The target is a phage tail assembly chaperone from Alcaligenaceae.

Target sequence: MSKKTEEKVFSLDAPTTFSAVVDIPRPGKDPAPLHLLFRHLTGEQLNAWLAGSKEAKSDAEWLAVIVENWEGVSAEFSVDALAKLVNNYHAPAVTSIVDKFLAELTEVRRGN

Starting minibinder sequence: NPDAGLSPEERVEREKHRRAAIVIALLLKQVLEYVRRHPGAKISQMEPIIQALLSVLVPFVEEDRERNRETHEEVMAIVREYSD

Modelled complex:
Amino acid sequence: MSKKTEEKVFSLDAPTTFSAVVDIPRPGKDPAPLHLLFRHLTGEQLNAWLAGSKEAKSDAEWLAVIVENWEGVSAEFSVDALAKLVNNYHAPAVTSIVDKFLAELTEVRRGN
Amino acid sequence: NPDAGLSPEERVEREKHRRAAIVIALLLKQVLEYVRRHPGAKISQMEPIIQALLSVLVPFVEEDRERNRETHEEVMAIVREYSD
């Protein structure tokens, strides 16, 4: 009777989502943590999403491609709630969200 | 308030400009961080990031070519340099 050894297998399929904490700048206060569930994009999907940035109808609709959900927010996640976030926190919030997403997805991170 | 007095078309154009600028800045940040971590890096090693940058930057500059032809030629010279 032969025994099969257990194999370790590296999956070629990335998880469909990943969690991250984004520090959102606030007027007159320290940044606050925003807990996001990001969607995984393949390299081709990432390039298409970046190239489509100038064609997106709004910041919120553009971000909704990469954000699936959030936790600890006063409203349930939706494109309209994202629009409210962007309207109240402006470009620094968009920049912080996109910066964190790129850093986590591509592993291009600060050197130290 | 810089948004005051803008037509609907001007507000849309400003929003698109801001998104493209954010993408360009963040991709440049990634290039600079890569170069700092890898002092001997060649442009070919950064090609995916450079391609993403070019995909946003070139159309952005081309939209201004009629009024800013000199600026367009300067940007395209930079793009060609990084493509080598």

Every structure and binding effect we look at here is computed, and none has been measured.

## Step 1: Q30R

We begin in the binder's first helix with Q30R, which ranks better and becomes the current lead. Glutamine rests against target L102. Arginine keeps that contact and reaches target D99, adding a salt bridge and a backbone hydrogen bond that plausibly explain the gain in this setting.

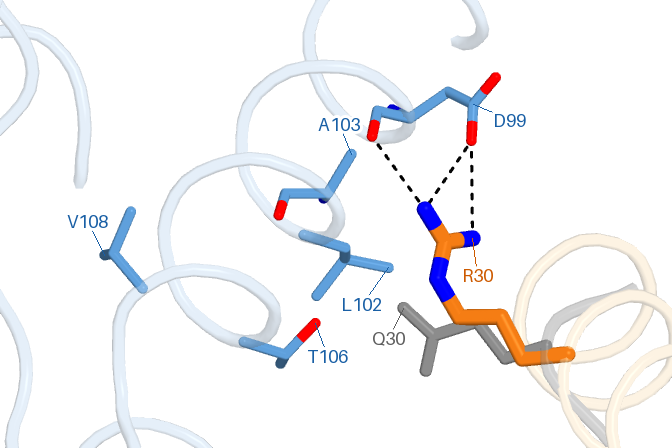
Q30R near target D99 and L102, with the old side chain gray, the new one orange and target residues blue. In every panel, a dashed line is a polar contact in that particular model; the discussion ignores those that don't recur across predictions.

## Step 2: I22V and A52R

Next come I22V in the first helix and A52R in the second. The pair ranks about the same, so we keep the current lead. The smaller valine holds target T95 but loses V94, while arginine hydrogen-bonds to target N47, which alanine only brushes. These effects may cancel, or both may be minor.

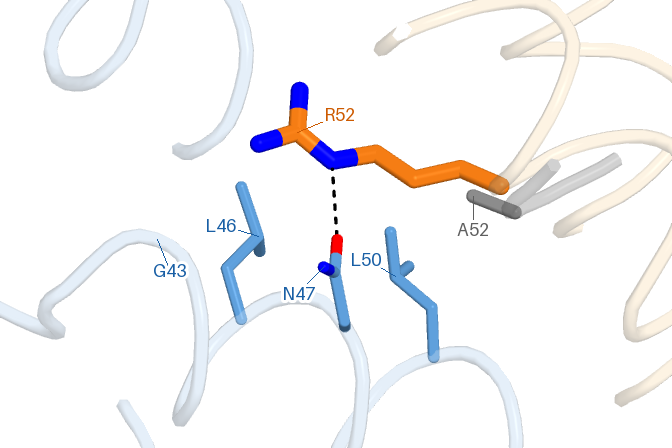
A52R beside target N47 and L50.

## Step 3: L26E and R30A

Together, L26E and R30A rank far worse and are dropped. The variant cannot be placed reliably, so we reason from the old contacts. Binder L26 lies against target T95, V98 and D99, where glutamate could be repelled, and alanine cannot make R30's salt bridges. Either mutation could be responsible.

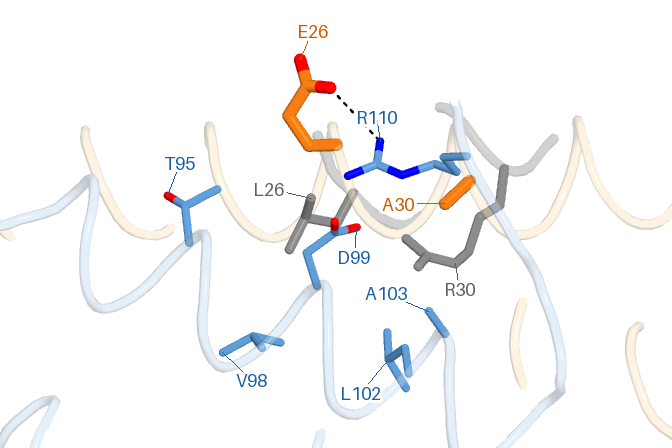
L26E and R30A with target T95, V98, D99 and L102.

## Step 4: P59Q

P59Q, in the second helix, ranks far better and is carried forward. Proline has no stable target contact, and glutamine merely grazes target A51 and K54. Elsewhere, though, binder L27, R30 and I49 gain contacts with target L50, A103 and L46, respectively. Proline disrupts helical hydrogen bonding, so replacing it probably lets the helix sit better.

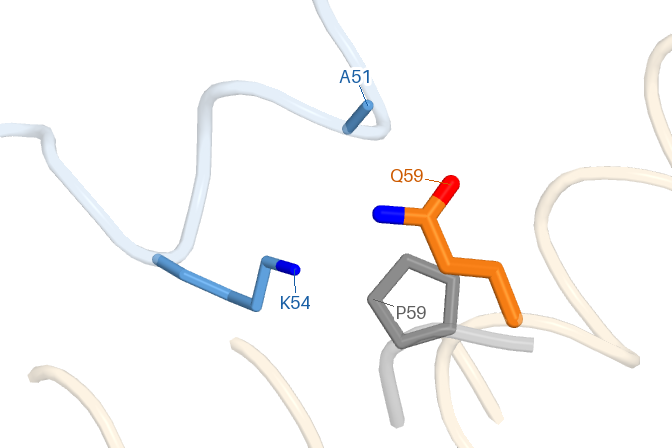
P59Q near target A51 and K54, with the old binder laid onto the new pose.

## Step 5: V23W

Back in the first helix, V23W is expected to hurt greatly, and valine stays. It nestles against target L50 and W62. Tryptophan reaches target S53 and V98, but binder R19 loses its packing against target A56, D59 and W62. The large ring seems to crowd out its neighbor.

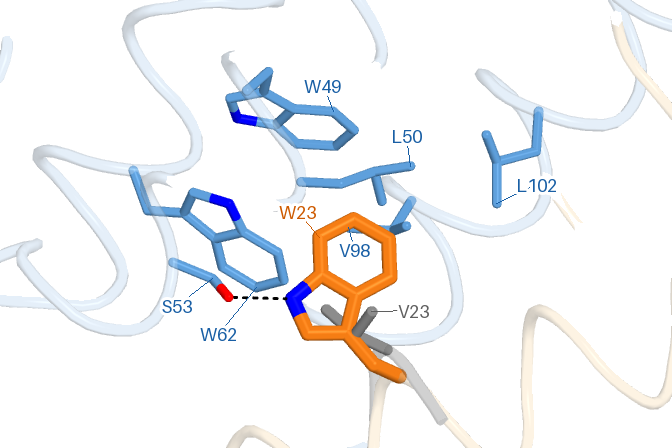
V23W among target L50, S53, W62 and V98.

## Step 6: R19I

Changing that neighbor with R19I ranks far worse. Arginine, which we retain, forms a salt bridge with target D59 and hydrogen-bonds to the backbone of target S53 and A56. Isoleucine still touches this site but can make none of those polar bonds, suggesting that packing alone is insufficient.

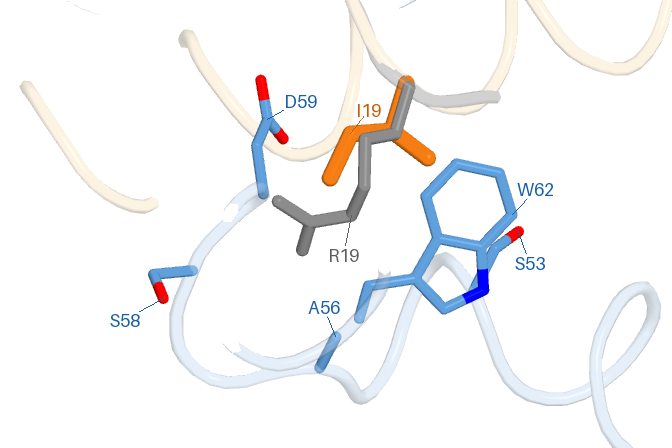
R19I with target S53, A56, D59 and W62.

## Step 7: R19S and V56S

Now we pair R19S with V56S in the second helix; this ranks far worse, and neither is kept. Binder S19 hydrogen-bonds to target D59, and binder S56 to target N47. Those bonds apparently cannot replace arginine's network and valine's contact with target L50, though we cannot separate the losses.

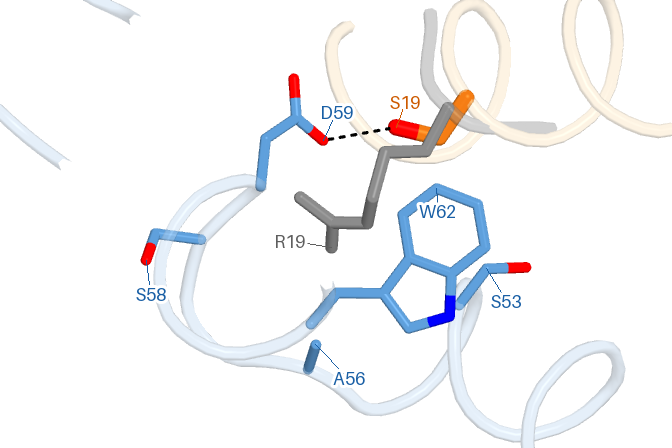
R19S with target S53, A56 and D59.

## Step 8: A52L and F60E

A52L and F60E, both in the second helix, are together expected to hurt greatly and are set aside. Leucine spreads across target N47, L50 and A51. Glutamate gives up phenylalanine's contact with target A51 but forms a salt bridge with K54. Meanwhile, the packing gained in step 4 disappears, which may outweigh these additions.

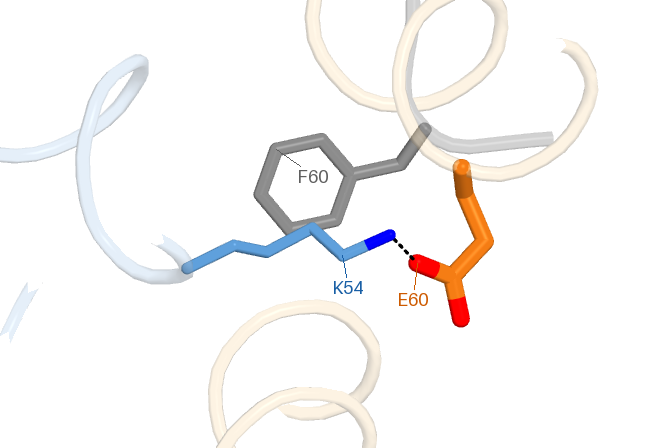
F60E beside target K54, with the old binder laid onto the new pose.

## Step 9: F60M

With F60M alone, the ranking is essentially unchanged, and phenylalanine stays. Its ring lies against target A51 and K54, whereas methionine only skims L50, A51 and S53. Binder E63 also loses its salt bridge to target K54. The contacts don't explain why this costs so little.

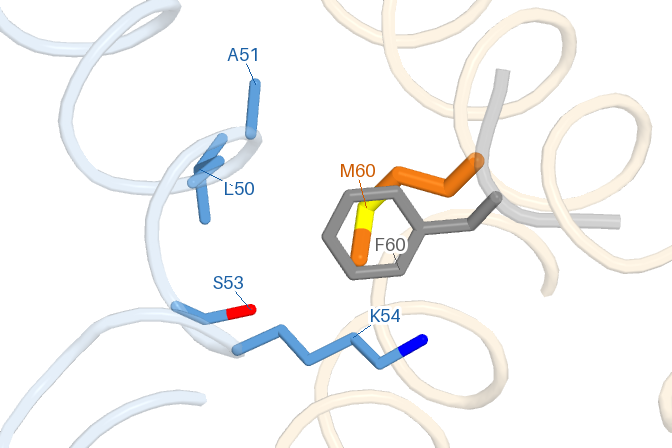
F60M near target L50, A51, S53 and K54.

## Step 10: R18N

R18N, in the first helix, ranks level with the current lead and is not adopted. Arginine touches target A91, while asparagine finds no lasting partner, so that contact looks dispensable.

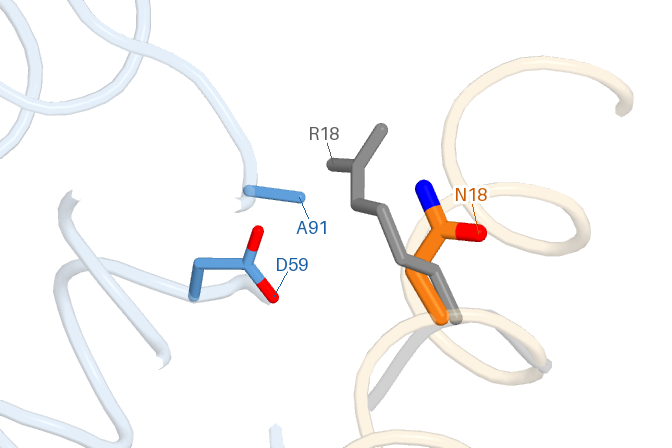
R18N with target D59 and A91.

## Step 11: I49Y

In the second helix, I49Y makes little difference to the ranking, so we keep isoleucine, which meets target L46, L105 and T106. Tyrosine loses L105 but hydrogen-bonds to target H40 and the backbone of L41. There appears to be room for a ring, without a net benefit.

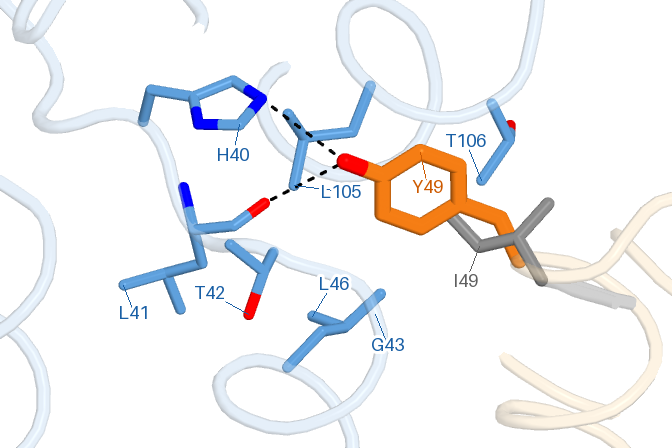
I49Y among target H40, L41, L46 and T106.

## Step 12: L27E

The first-helix mutation L27E ranks worse and is left behind. Leucine makes a hydrophobic contact with target L50, which glutamate hardly reaches. A charge is probably a poor match for this greasy patch.

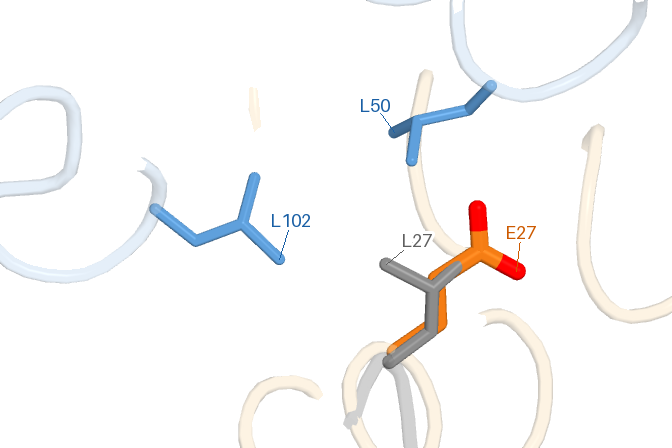
L27E near target L50 and L102.

## Step 13: K16Q and L26R

Combining K16Q and L26R in the first helix ranks far worse, so the current lead stands. No dependable binding arrangement emerges. Beforehand, binder K16 only brushes target K54 and A56, while L26 sits snugly against target T95, V98 and D99. That makes L26R the likelier cause, although this step doesn't isolate it.

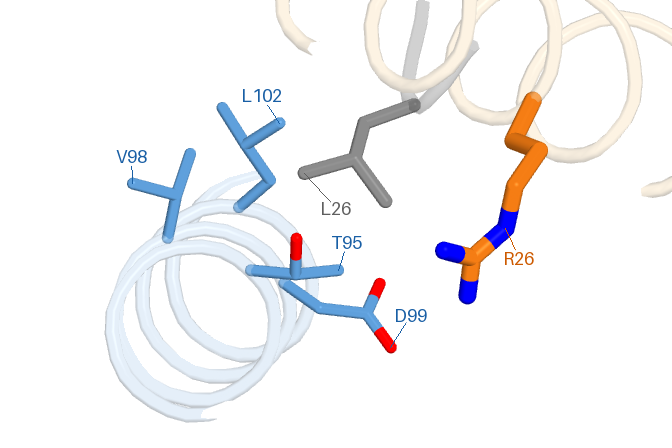
L26R near target T95, V98 and D99, with the variant laid onto the earlier design's pose.

## Step 14: L26F

What about L26F on its own? It ranks worse, and leucine stays. The ring leaves leucine's partners for target L50 and L102, and the binder shifts, separating its I22 from target V94 and its L27 from target L50. Shape evidently matters here as well as hydrophobicity.

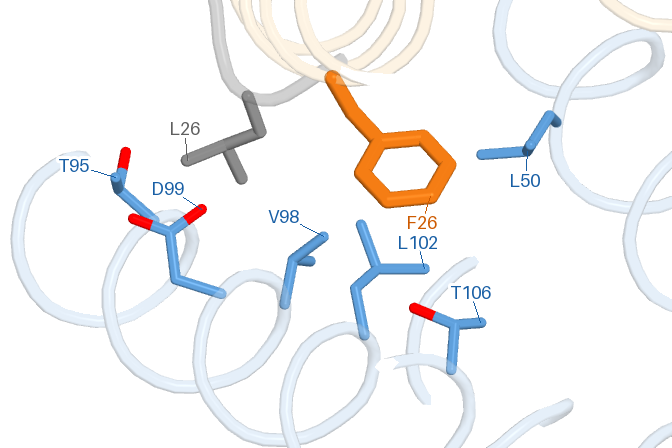
L26F among target L50, T95, V98 and L102.

## Step 15: E15A and A52G

E15A in the first helix and A52G in the second are together expected to help, and both enter the current lead. Alanine removes a negative charge close to target D59, while binder position 52 grazes target N47 before and after. Relief of repulsion is a reasonable reading, but neither mutation is tested alone.

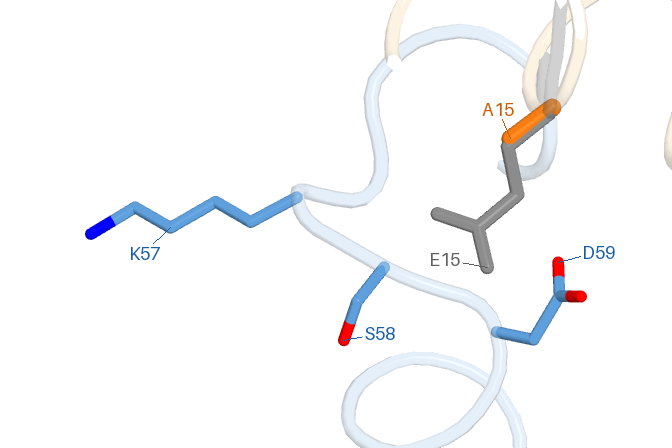
E15A beside target K57, S58 and D59.

## Step 16: Q59E

Q59E leaves the ranking about where it is, and we retain glutamine. A faint contact with target A51 gives way to a salt bridge with target K54. Losses elsewhere, including binder R30's salt bridge to target E107, may offset it.

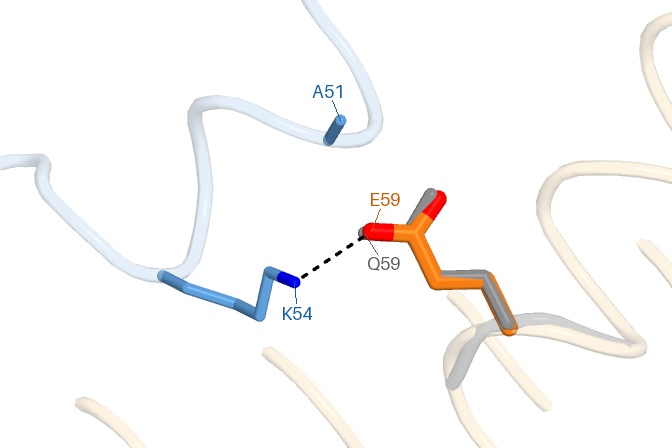
Q59E with target A51 and K54.

## Step 17: R30Q

R30Q reverses our first mutation and ranks about the same, so arginine remains. Glutamine gives up the salt bridges to target D99 and E107, but hydrogen-bonds to T106 and touches L102 and V108. Binder E33 also escapes the like charge of target E107. Arginine's earlier advantage therefore seems to depend on the surrounding design.

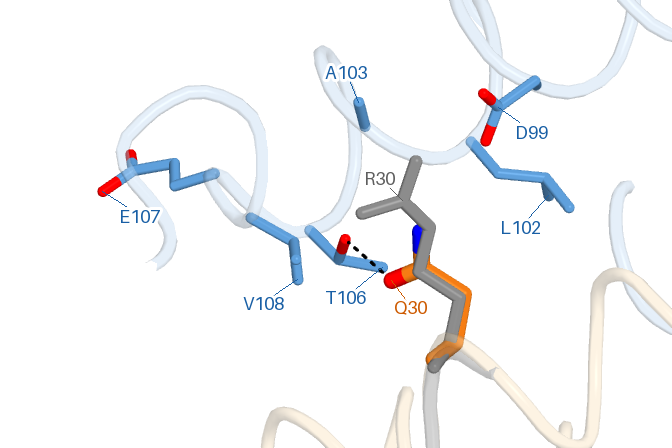
R30Q among target D99, L102, T106 and E107.

## Step 18: R19A and Q59F

The pair R19A and Q59F ranks far worse and is discarded. The variant has no trustworthy placement on the target. Alanine cannot supply arginine's bonds around target D59, which fits the other results at binder position 19, but phenylalanine may contribute too.

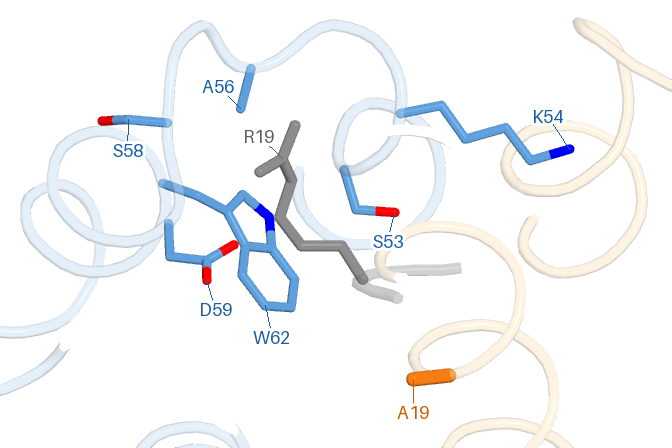
R19A near target S53, A56, D59 and W62, with the variant laid onto the earlier design's pose.

## What this target wants

The best design overall carries E15A, Q30R, A52G and P59Q, and it ranks far better than the start.

Final sequence: NPDAGLSPEERVERAKHRRAAIVIALLLKRVLEYVRRHPGAKISQMEPIIQGLLSVLVQFVEEDRERNRETHEEVMAIVREYSD

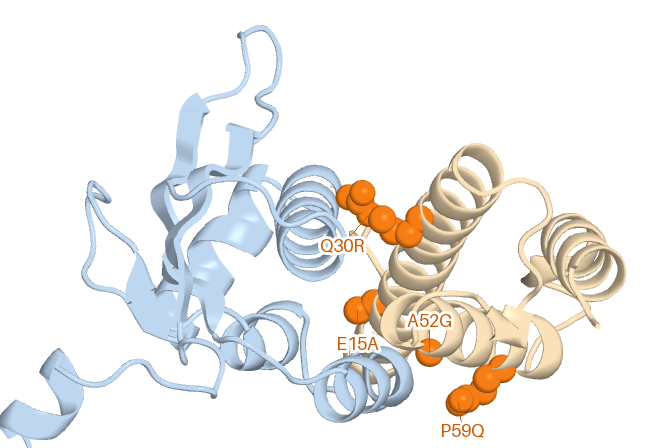
The final complex, with the target pale blue, the binder pale orange and side chains that differ from the start as orange spheres.

So the predictions favor arginine at binder position 19, pairing with target D59 and bonding to the backbone of S53 and A56. Along the same helix, they favor modestly sized hydrophobic side chains: V23 against target L50 and W62, L26 against target T95 and V98, and L27 against target L50. Binder K29, R30 and R37 meet the target's acidic D99 and E107, although glutamine serves about as well at position 30 in the final design.

On the second helix, binder I49, L53, V56 and F60 cover the target's surface from L46 to K54, with tyrosine tolerated at 49 and methionine at 60. Binder position 59 does well with glutamine or glutamate.

The predictions argue against proline at 59, replacing R19, large rings at 23 or 26, and charge in the hydrophobic patch, and possibly against an acidic residue near target D59. Above all, they favor preserving the central fit over adding a hydrogen bond or salt bridge at its expense.